# Redesigning a nanobody against a Eubacteriales N-acetyltransferase

The target was an N-acetyltransferase from Eubacteriales.

Target sequence: MMKIETERLYIRHFVNEDASICFEGWGTDEHLGDFIMGYPMNMDQMNSFVNAMVKNTNAWVIVEKESGACIGYISFDIPYQELRIGEIGYVIGEKWHGKGYGTEAVKKMISEYLSKDRLYLIEAKCNIDNKPSLNLLEKVGFIKDGVLRKRRIDKNTGEYRDLVVYSITTNDK

Starting nanobody, numbered sequentially along the chain: QVQLQESGGGLVQAGGSLRLSCAVSGIDFSRADMYWYRQAPGKQRELVAIINKFGVTWYADSAKGRFTISRDNTKNTVYLQMDNLKPEDTAVYYCNAERSFDQYWGQGTQVTVSS

The predicted pose of the binder on its target:
């Protein structure tokens, strides 16, 4: 099994068996889904999510070494390989917030993907109301490119929300 | 050229069922998030259901328990199964695809529910 390590984390590809640990680790968080269209909110949805992620070589589950718990995931979407531009997505379960795990995981994966053999630029897009994610991106060293007005629909209210766009390039690290 | 073609609309009595289809070409369907919207005469277009690229679904309150969104990535097609239809479901139903914030719309298919 291919895995990437940090001080406190294993970061590895998904396997089919991961649905239960993902559900327990972050799939039960009532508020993380507020910012993500199609956030898996039950085991059937989590099984569908994991099944898709197992087929994605740019998708990674994050495991905390001491507990063995799944604390979240990171994925990269690379629509055009020749442009060397990708988009990062990630989730860190609420019970692991405030401990630097998100920063630790995202920093490591940015380092793995920003290279002359992979990506030149990584983009991140975040609902303007998702303050923990905005803070994480800035702490990692992403640079704010701008705000895209009204690009996300709030599932709870039906109102459109602004989307903040960040990026980081090989020249920034 | 990206094309979205809805089908399956029509006239149905209250309590009946219809299955809408939307065939998608010109984009990588497996990486697209798919939406169904509807617009009744004189009303604003409203979101009905979502199925994202991972197969995770969401439904508006008006659709929960009666409508089921699904996708078949081998046929590049998204579906909306509509059961227990009510006159208030009468609308033009639009398929929408989103890929990296680019949005593509179909032309719509009319659903008419008579009492």
């Amino acid at each position: 099994m291919m895995k990437i390590e940090t001080e406190r984390l294993y970061i590895r590809h998904f396997v089919n068996e991961d649905a239960s640990i993902c559900f327990e680790g972050w799939g039960t968080d009532e508020h993380l889904g507020d910012f993500i269209m199609g956030y898996p909110m039950n085991m059937d949805q989590m099984n569908s999510f994991v099944n898709a992620m197992v087929k994605n070589t740019n998708a990674w589950v994050i495991v905390e070494k001491e507990s063995g718990a799944c604390i979240g995931y990171i994925s990269f979407d690379i629509p055009y390989q020749e442009l060397r531009i990708g988009e990062i997505g990630y989730v860190i379960g609420e019970k692991w917030h405030g401990k630097g795990y998100g920063t630790e995981a995202v920093k490591k994966m940015i380092s793995e993907y920003l290279s002359k053999d992979r990506l030149y630029l990584i983009e991140a897009k975040c609902n303007i109301d998702n303050k923990p994610s905005l803070n994480l991106l800035e702490k990692v060293g992403f640079i704010k490119d701008g705000v895209l007005r009204k690009r996300r629909i709030d599932k709870n209210t039906g109102e459109y929300r602004d989307l903040v766009v960040y990026s980081i390039t090989t020249n920034d690290k | 050229q990206v094309q979205l073609q809805e089908s399956g609309g029509g006239l149905v009595q209250a309590g009946g069922s219809l299955r809408l289809s939307c065939a998608v070409s010109g984009i990588d369907f497996s990486r697209a998030d798919m939406y169904w919207y509807r617009q009744a005469p004189g009303k604003q277009r409203e979101l009905v259901a979502i199925i994202n690229k991972f197969g995770v679904t969401w439904y508006a309150d008006s659709a929960k328990g009666r409508f089921t969104i699904s996708r078949d990535n081998t046929k590049n097609t998204v579906y909306l199964q509509m059961d227990n239809l009510k006159p208030e479901d009468t609308a033009v139903y639009y398929c929408n695809a989103e890929r990296s914030f680019d949005q593509y719309w179909g032309q719509g298919t009319q659903v008419t529910v008579s009492s």

All structures here were computed, and every gain, loss or tie in binding was a prediction rather than a measurement.

## W58F

The first mutant replaced W58 in the nanobody's CDR2, which rested against the target's K155, with a smaller aromatic ring. It ranked worse than the start and yielded no reliable model of the complex. Tryptophan's broad face may have suited the hydrocarbon stem of the lysine better than phenylalanine's did.

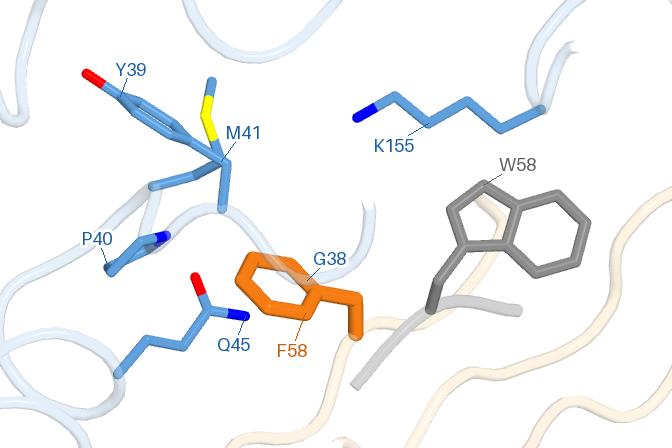
W58F near the target's G38, P40, Q45 and K155, with the old side chain in gray, the new one in orange and target residues in blue. These views use one predicted model apiece and draw its polar contacts as dashes; the discussion ignores those that don't recur across predictions.

## W58R/F101V

Here W58 became arginine, and valine replaced F101, a CDR3 residue nestled against the target's K125, R152 and L163. The pair ranked worse, with no dependable pose. A positive charge beside the target's K155 could have been unfavorable, but so could the lost ring at 101.

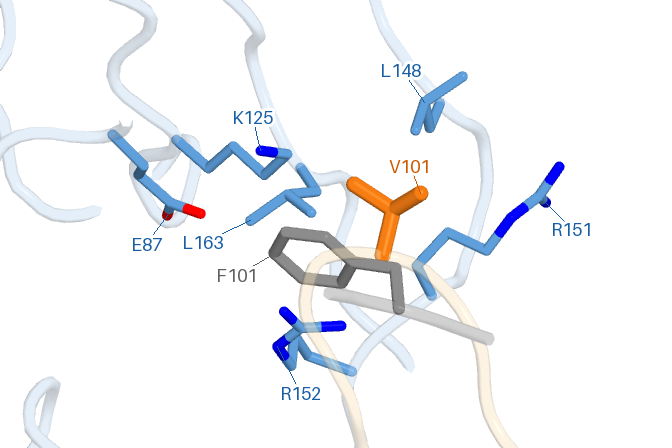
F101V with the target's K125, R152 and L163.

## V56Y/W58D

This mutant put aspartate at 58 and tyrosine in place of CDR2's V56, which touched the target's G38, P40, Q45 and F49. It also ranked worse, and its placement was uncertain. Tyrosine may have crowded the space that valine filled, although removing W58 might alone explain the result.

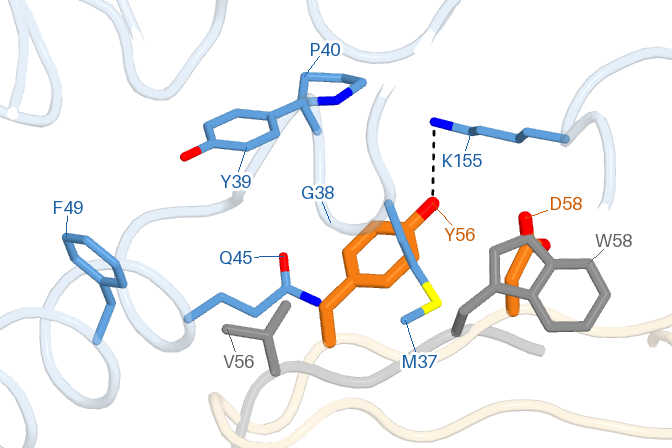
V56Y and W58D near the target's G38, P40, Q45, F49 and K155.

## R99T

In CDR3, R99 formed a salt bridge with the target's D77. Swapping it for threonine left the ranking about the same, so the starting design remained the current lead. T99 only grazed the target's K125, while the nanobody's F101 left its old partners for the target's P79. The bridge seemed dispensable, perhaps because the nanobody's R31 also paired with D77.

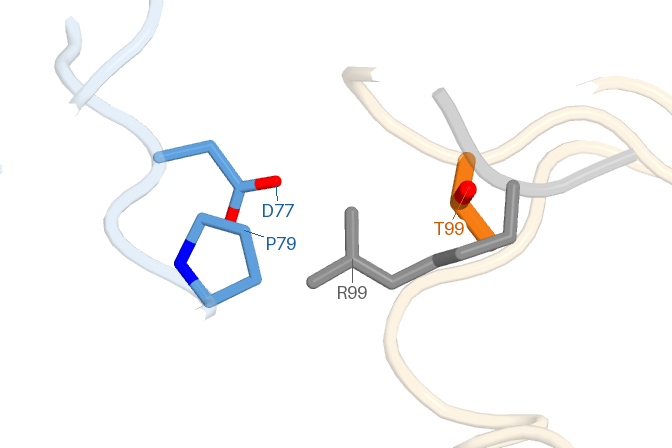
R99T with the target's D77 and P79.

## Y35P

Proline replaced Y35 in CDR1, a tyrosine that merely brushed the target's M37. The mutant ranked better and became the current lead. P35 was just as marginal a contact in this model, but the nanobody's D33 now lay against M37. Removing the bulky ring may have let the methionine settle closer.

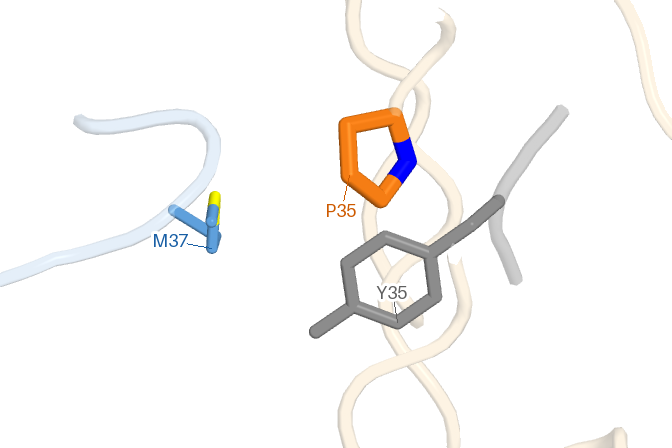
Y35P beside the target's M37.

## V56W/S100E

In the current lead, V56 sat against Q45, S48 and F49 on a target helix, and CDR3's S100 hydrogen-bonded to the target's E87 and K125. Changing them to tryptophan and glutamate ranked far worse. No trustworthy pose emerged. Tryptophan may have been too large for the site, and glutamate may have been repelled by E87.

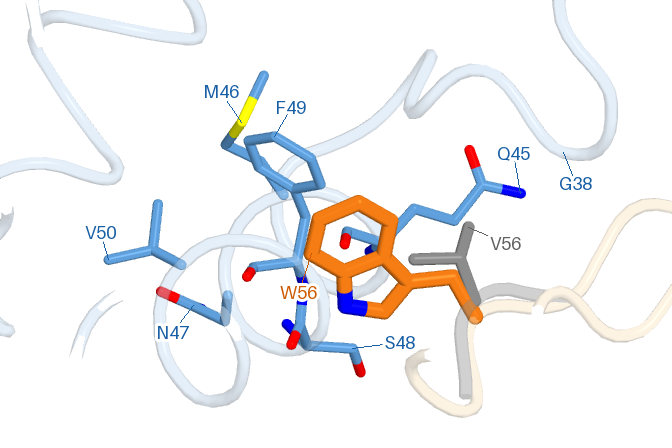
V56W, laid onto the earlier design's pose, near the target's G38, Q45, S48 and F49.

## F101G/D102V

These CDR3 replacements removed the F101 ring from the target's K125, R152 and L163 and put valine at D102, which had no lasting contact. The result ranked far better, and both were carried forward.

The backbone of G101 hydrogen-bonded to the target's R152, V102 leaned on its R151, and the nanobody's Q103 made a backbone-to-backbone hydrogen bond with R151. Glycine's flexibility and valine's liking for extended backbones could have helped the loop lie along this target strand, though neither was tested alone.

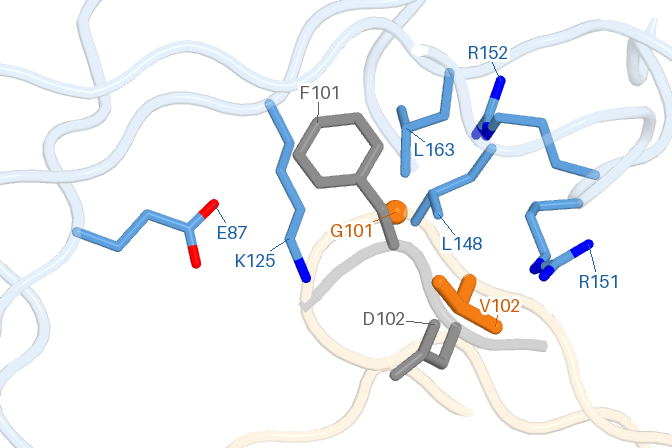
F101G and D102V with the target's K125, R151, R152 and L163.

## D28I/T57L

D28 in CDR1 had no stable partner, while T57 in CDR2 bonded to the target's Q45 through its backbone. With isoleucine and leucine in their places, the mutant ranked better and took over as the current lead.

I28 reached the target's Y80, and L57 kept the backbone bond, although the nanobody's S100 lost its hydrogen bond to K125. The new hydrophobic contact with the tyrosine was a plausible source of the gain, but the two replacements could not be separated.

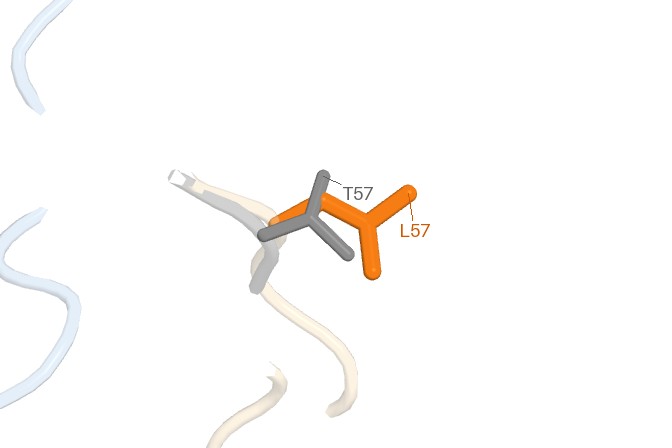
T57L, with no target residue close enough to be drawn.

## E98D

CDR3's E98, which formed a salt bridge with the target's R152, was shortened to aspartate. The ranking barely moved, and the current lead stayed. D98 kept the bridge and also touched the target's M37, suggesting that the charge mattered more than the side chain's length.

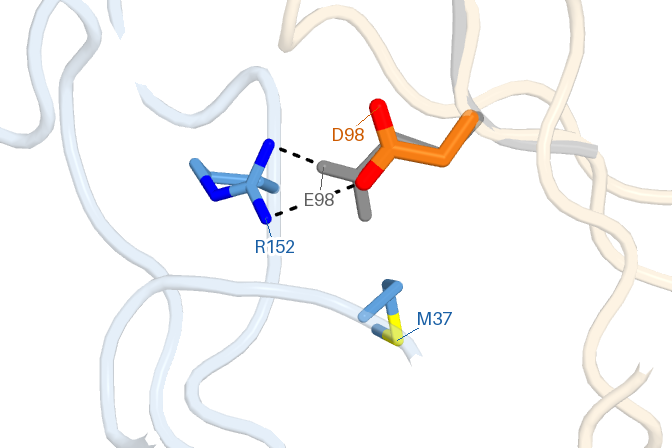
E98D with the target's M37 and R152.

## G55L/E98D

The same shortening of E98 was paired with leucine at G55, a CDR2 residue at the fringe of the target's S48. This mutant was roughly level with the current lead and was not kept. The bridge to R152 survived, and L55 hardly reached S48, so its extra bulk apparently found little use.

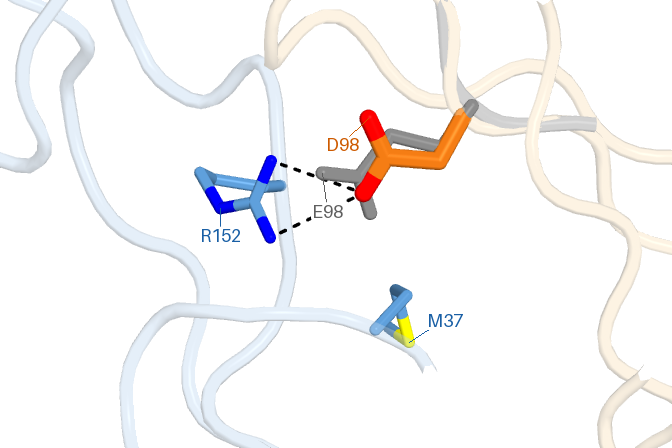
E98D, from the G55L/E98D mutant, with the target's M37 and R152.

## D33V/G101Q

Valine replaced D33, which lay against the target's M37, and glutamine replaced G101, whose backbone bonded to the target's R152. Together they ranked worse.

V33 still touched M37. Q101 kept the backbone bond, added hydrogen bonds to R152 and the K125 backbone, and reached L163. Meanwhile, N52 in the nanobody's CDR2 lost its hydrogen bond to the M37 backbone. The added contacts may have come at the expense of the fit elsewhere.

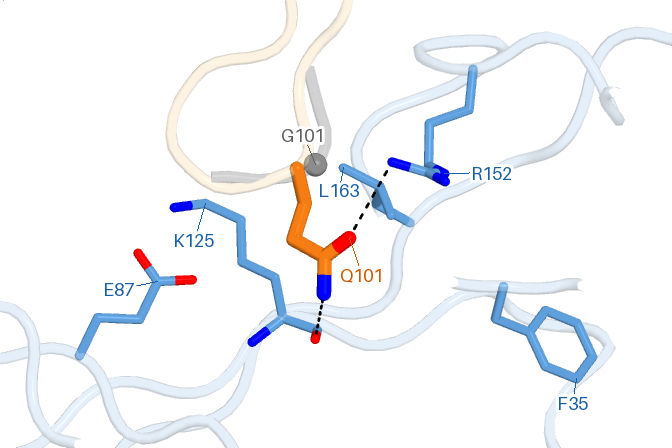
G101Q with the target's E87, K125, R152 and L163.

## R31W/F54L

R31 in CDR1 formed a salt bridge with the target's D77 and touched P79, while F54 in CDR2 covered the target's F49, A52 and M53. The tryptophan and leucine mutant ranked far worse.

W31 lay against D77, I78 and P79 but had no charge to offer, and L54 no longer reached F49. The nanobody's K53 picked up a bridge to D77, yet R99 lost its own, and N52 let go of the M37 backbone. Poorer charge pairing and thinner packing could both have contributed.

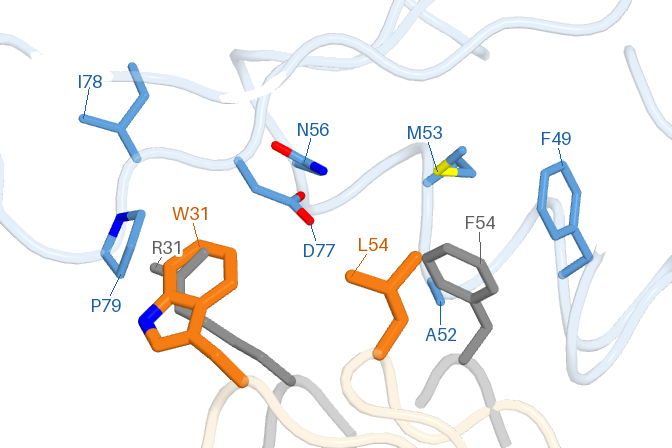
F54L and R31W with the target's F49, A52, M53, D77, I78 and P79.

## P35E/I50L

By now P35 rested on the target's M37, and CDR2's I50 touched both M37 and G38. Glutamate and leucine at these positions ranked worse. Both kept those contacts, but the N52 bond to the M37 backbone disappeared, as did V56's contact with the target's S48. A charge beside methionine, or leucine's different branching, may have disturbed a close fit.

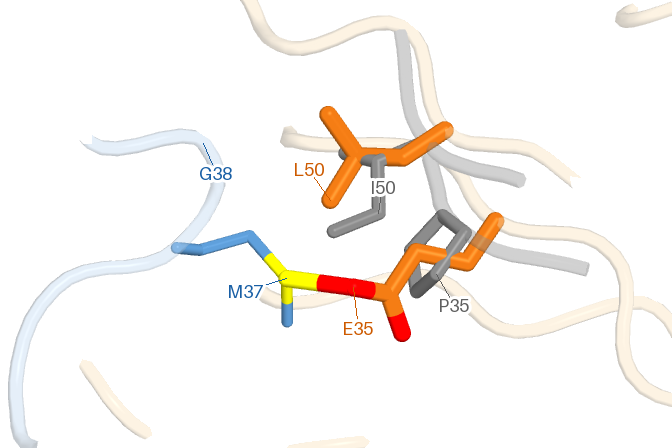
I50L and P35E with the target's M37 and G38.

## P35Q/G101I

This mutant put glutamine at P35, next to the target's M37, and isoleucine at G101, next to its R152. It ranked far worse.

I101 kept the backbone bond and met the target's K125, C126 and L163. Q35 still touched M37, but the nanobody's D33 lost that residue, I50 lost G38, and N52 lost its bond to the M37 backbone. Extra bulk at either position might have pushed the nanobody out of place.

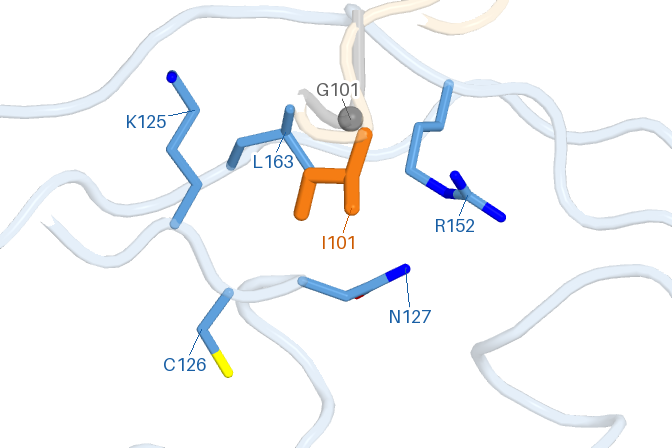
G101I with the target's K125, C126, R152 and L163.

## I50H

Histidine alone replaced I50 and its contacts with the target's M37 and G38. The mutant ranked far worse. H50 touched only M37, and the nanobody's N52 lost its hydrogen bonds to the backbones of both M37 and G38. A flat, polar ring was probably a poor substitute for isoleucine against this target loop.

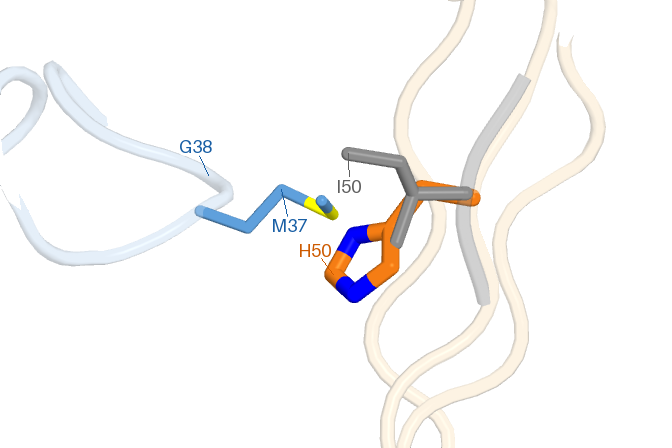
I50H with the target's M37 and G38.

## D33N/F54L

D33, against the target's M37, became asparagine, and F54, against its F49, A52 and M53, became leucine. The ranking was essentially unchanged, and neither replacement was adopted.

N33 stayed on M37, and L54 held F49 and A52 while giving up M53. Position 33 apparently did not need a charge. Leucine's tolerance here also hinted that R31W was the costlier half of R31W/F54L.

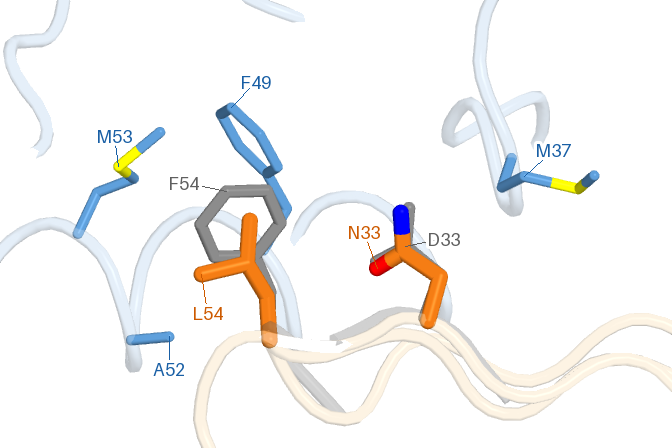
F54L and D33N with the target's M37, F49, A52 and M53.

## W58N/E98V

Asparagine replaced W58, which now only skimmed the target's Q45, and valine replaced E98, the partner of the target's R152. This pair ranked worse. N58 touched the target's G38 and V98 its M37, but the salt bridge was gone. That loss was a likely cause, although every mutant lacking W58 had also ranked worse.

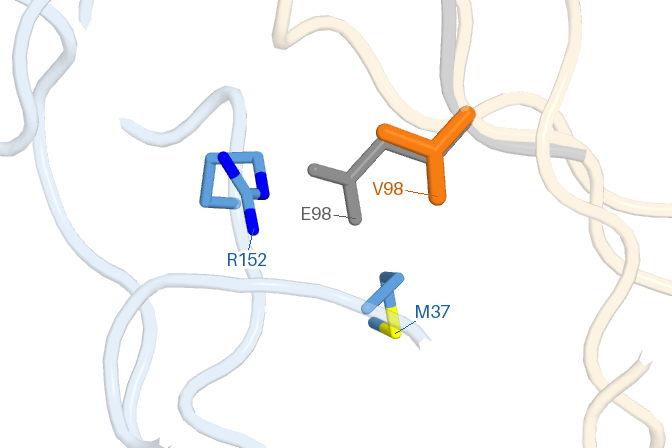
E98V with the target's M37 and R152.

## The final design

The best design was the lead established by D28I/T57L, carrying D28I/Y35P/T57L/F101G/D102V in all. It ranked far better than the start, and its interface was predicted with confidence.

Final sequence: QVQLQESGGGLVQAGGSLRLSCAVSGIIFSRADMPWYRQAPGKQRELVAIINKFGVLWYADSAKGRFTISRDNTKNTVYLQMDNLKPEDTAVYYCNAERSGVQYWGQGTQVTVSS

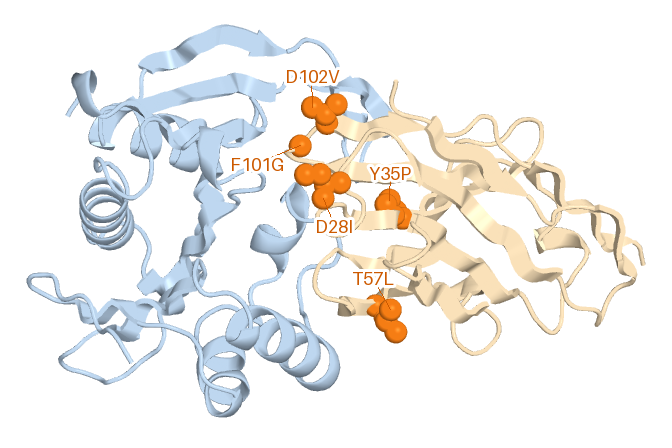
The final complex, with the target in pale blue, the nanobody in pale orange and the side chains that differ from the start as orange spheres.

## What this target wants from a binder

The predictions favored a close fit around the target's M37 and G38, with proline at nanobody position 35, isoleucine at 50 and N52 bonding to the target backbone. Every mutant seen to lose the N52 bond to M37 ranked worse. On the neighboring helix, they favored compact V56 and a hydrophobic residue at 54. Hydrophobic I28 added a contact with the target's Y80.

In CDR3, the favored arrangement was S100 bonding to the target's E87, with G101, V102 and Q103 lying along its R151 to I153. Charge pairing was best kept at R31, facing the target's D77, and at 98, where either acid suited R152. R99 appeared optional.

The modelled results argued against histidine at 50 and against replacing W58. More tentatively, since these came in pairs, they disfavored aromatics at 56, glutamate at 100, long polar side chains at 35 and bulk at 101, even when that bulk made new contacts.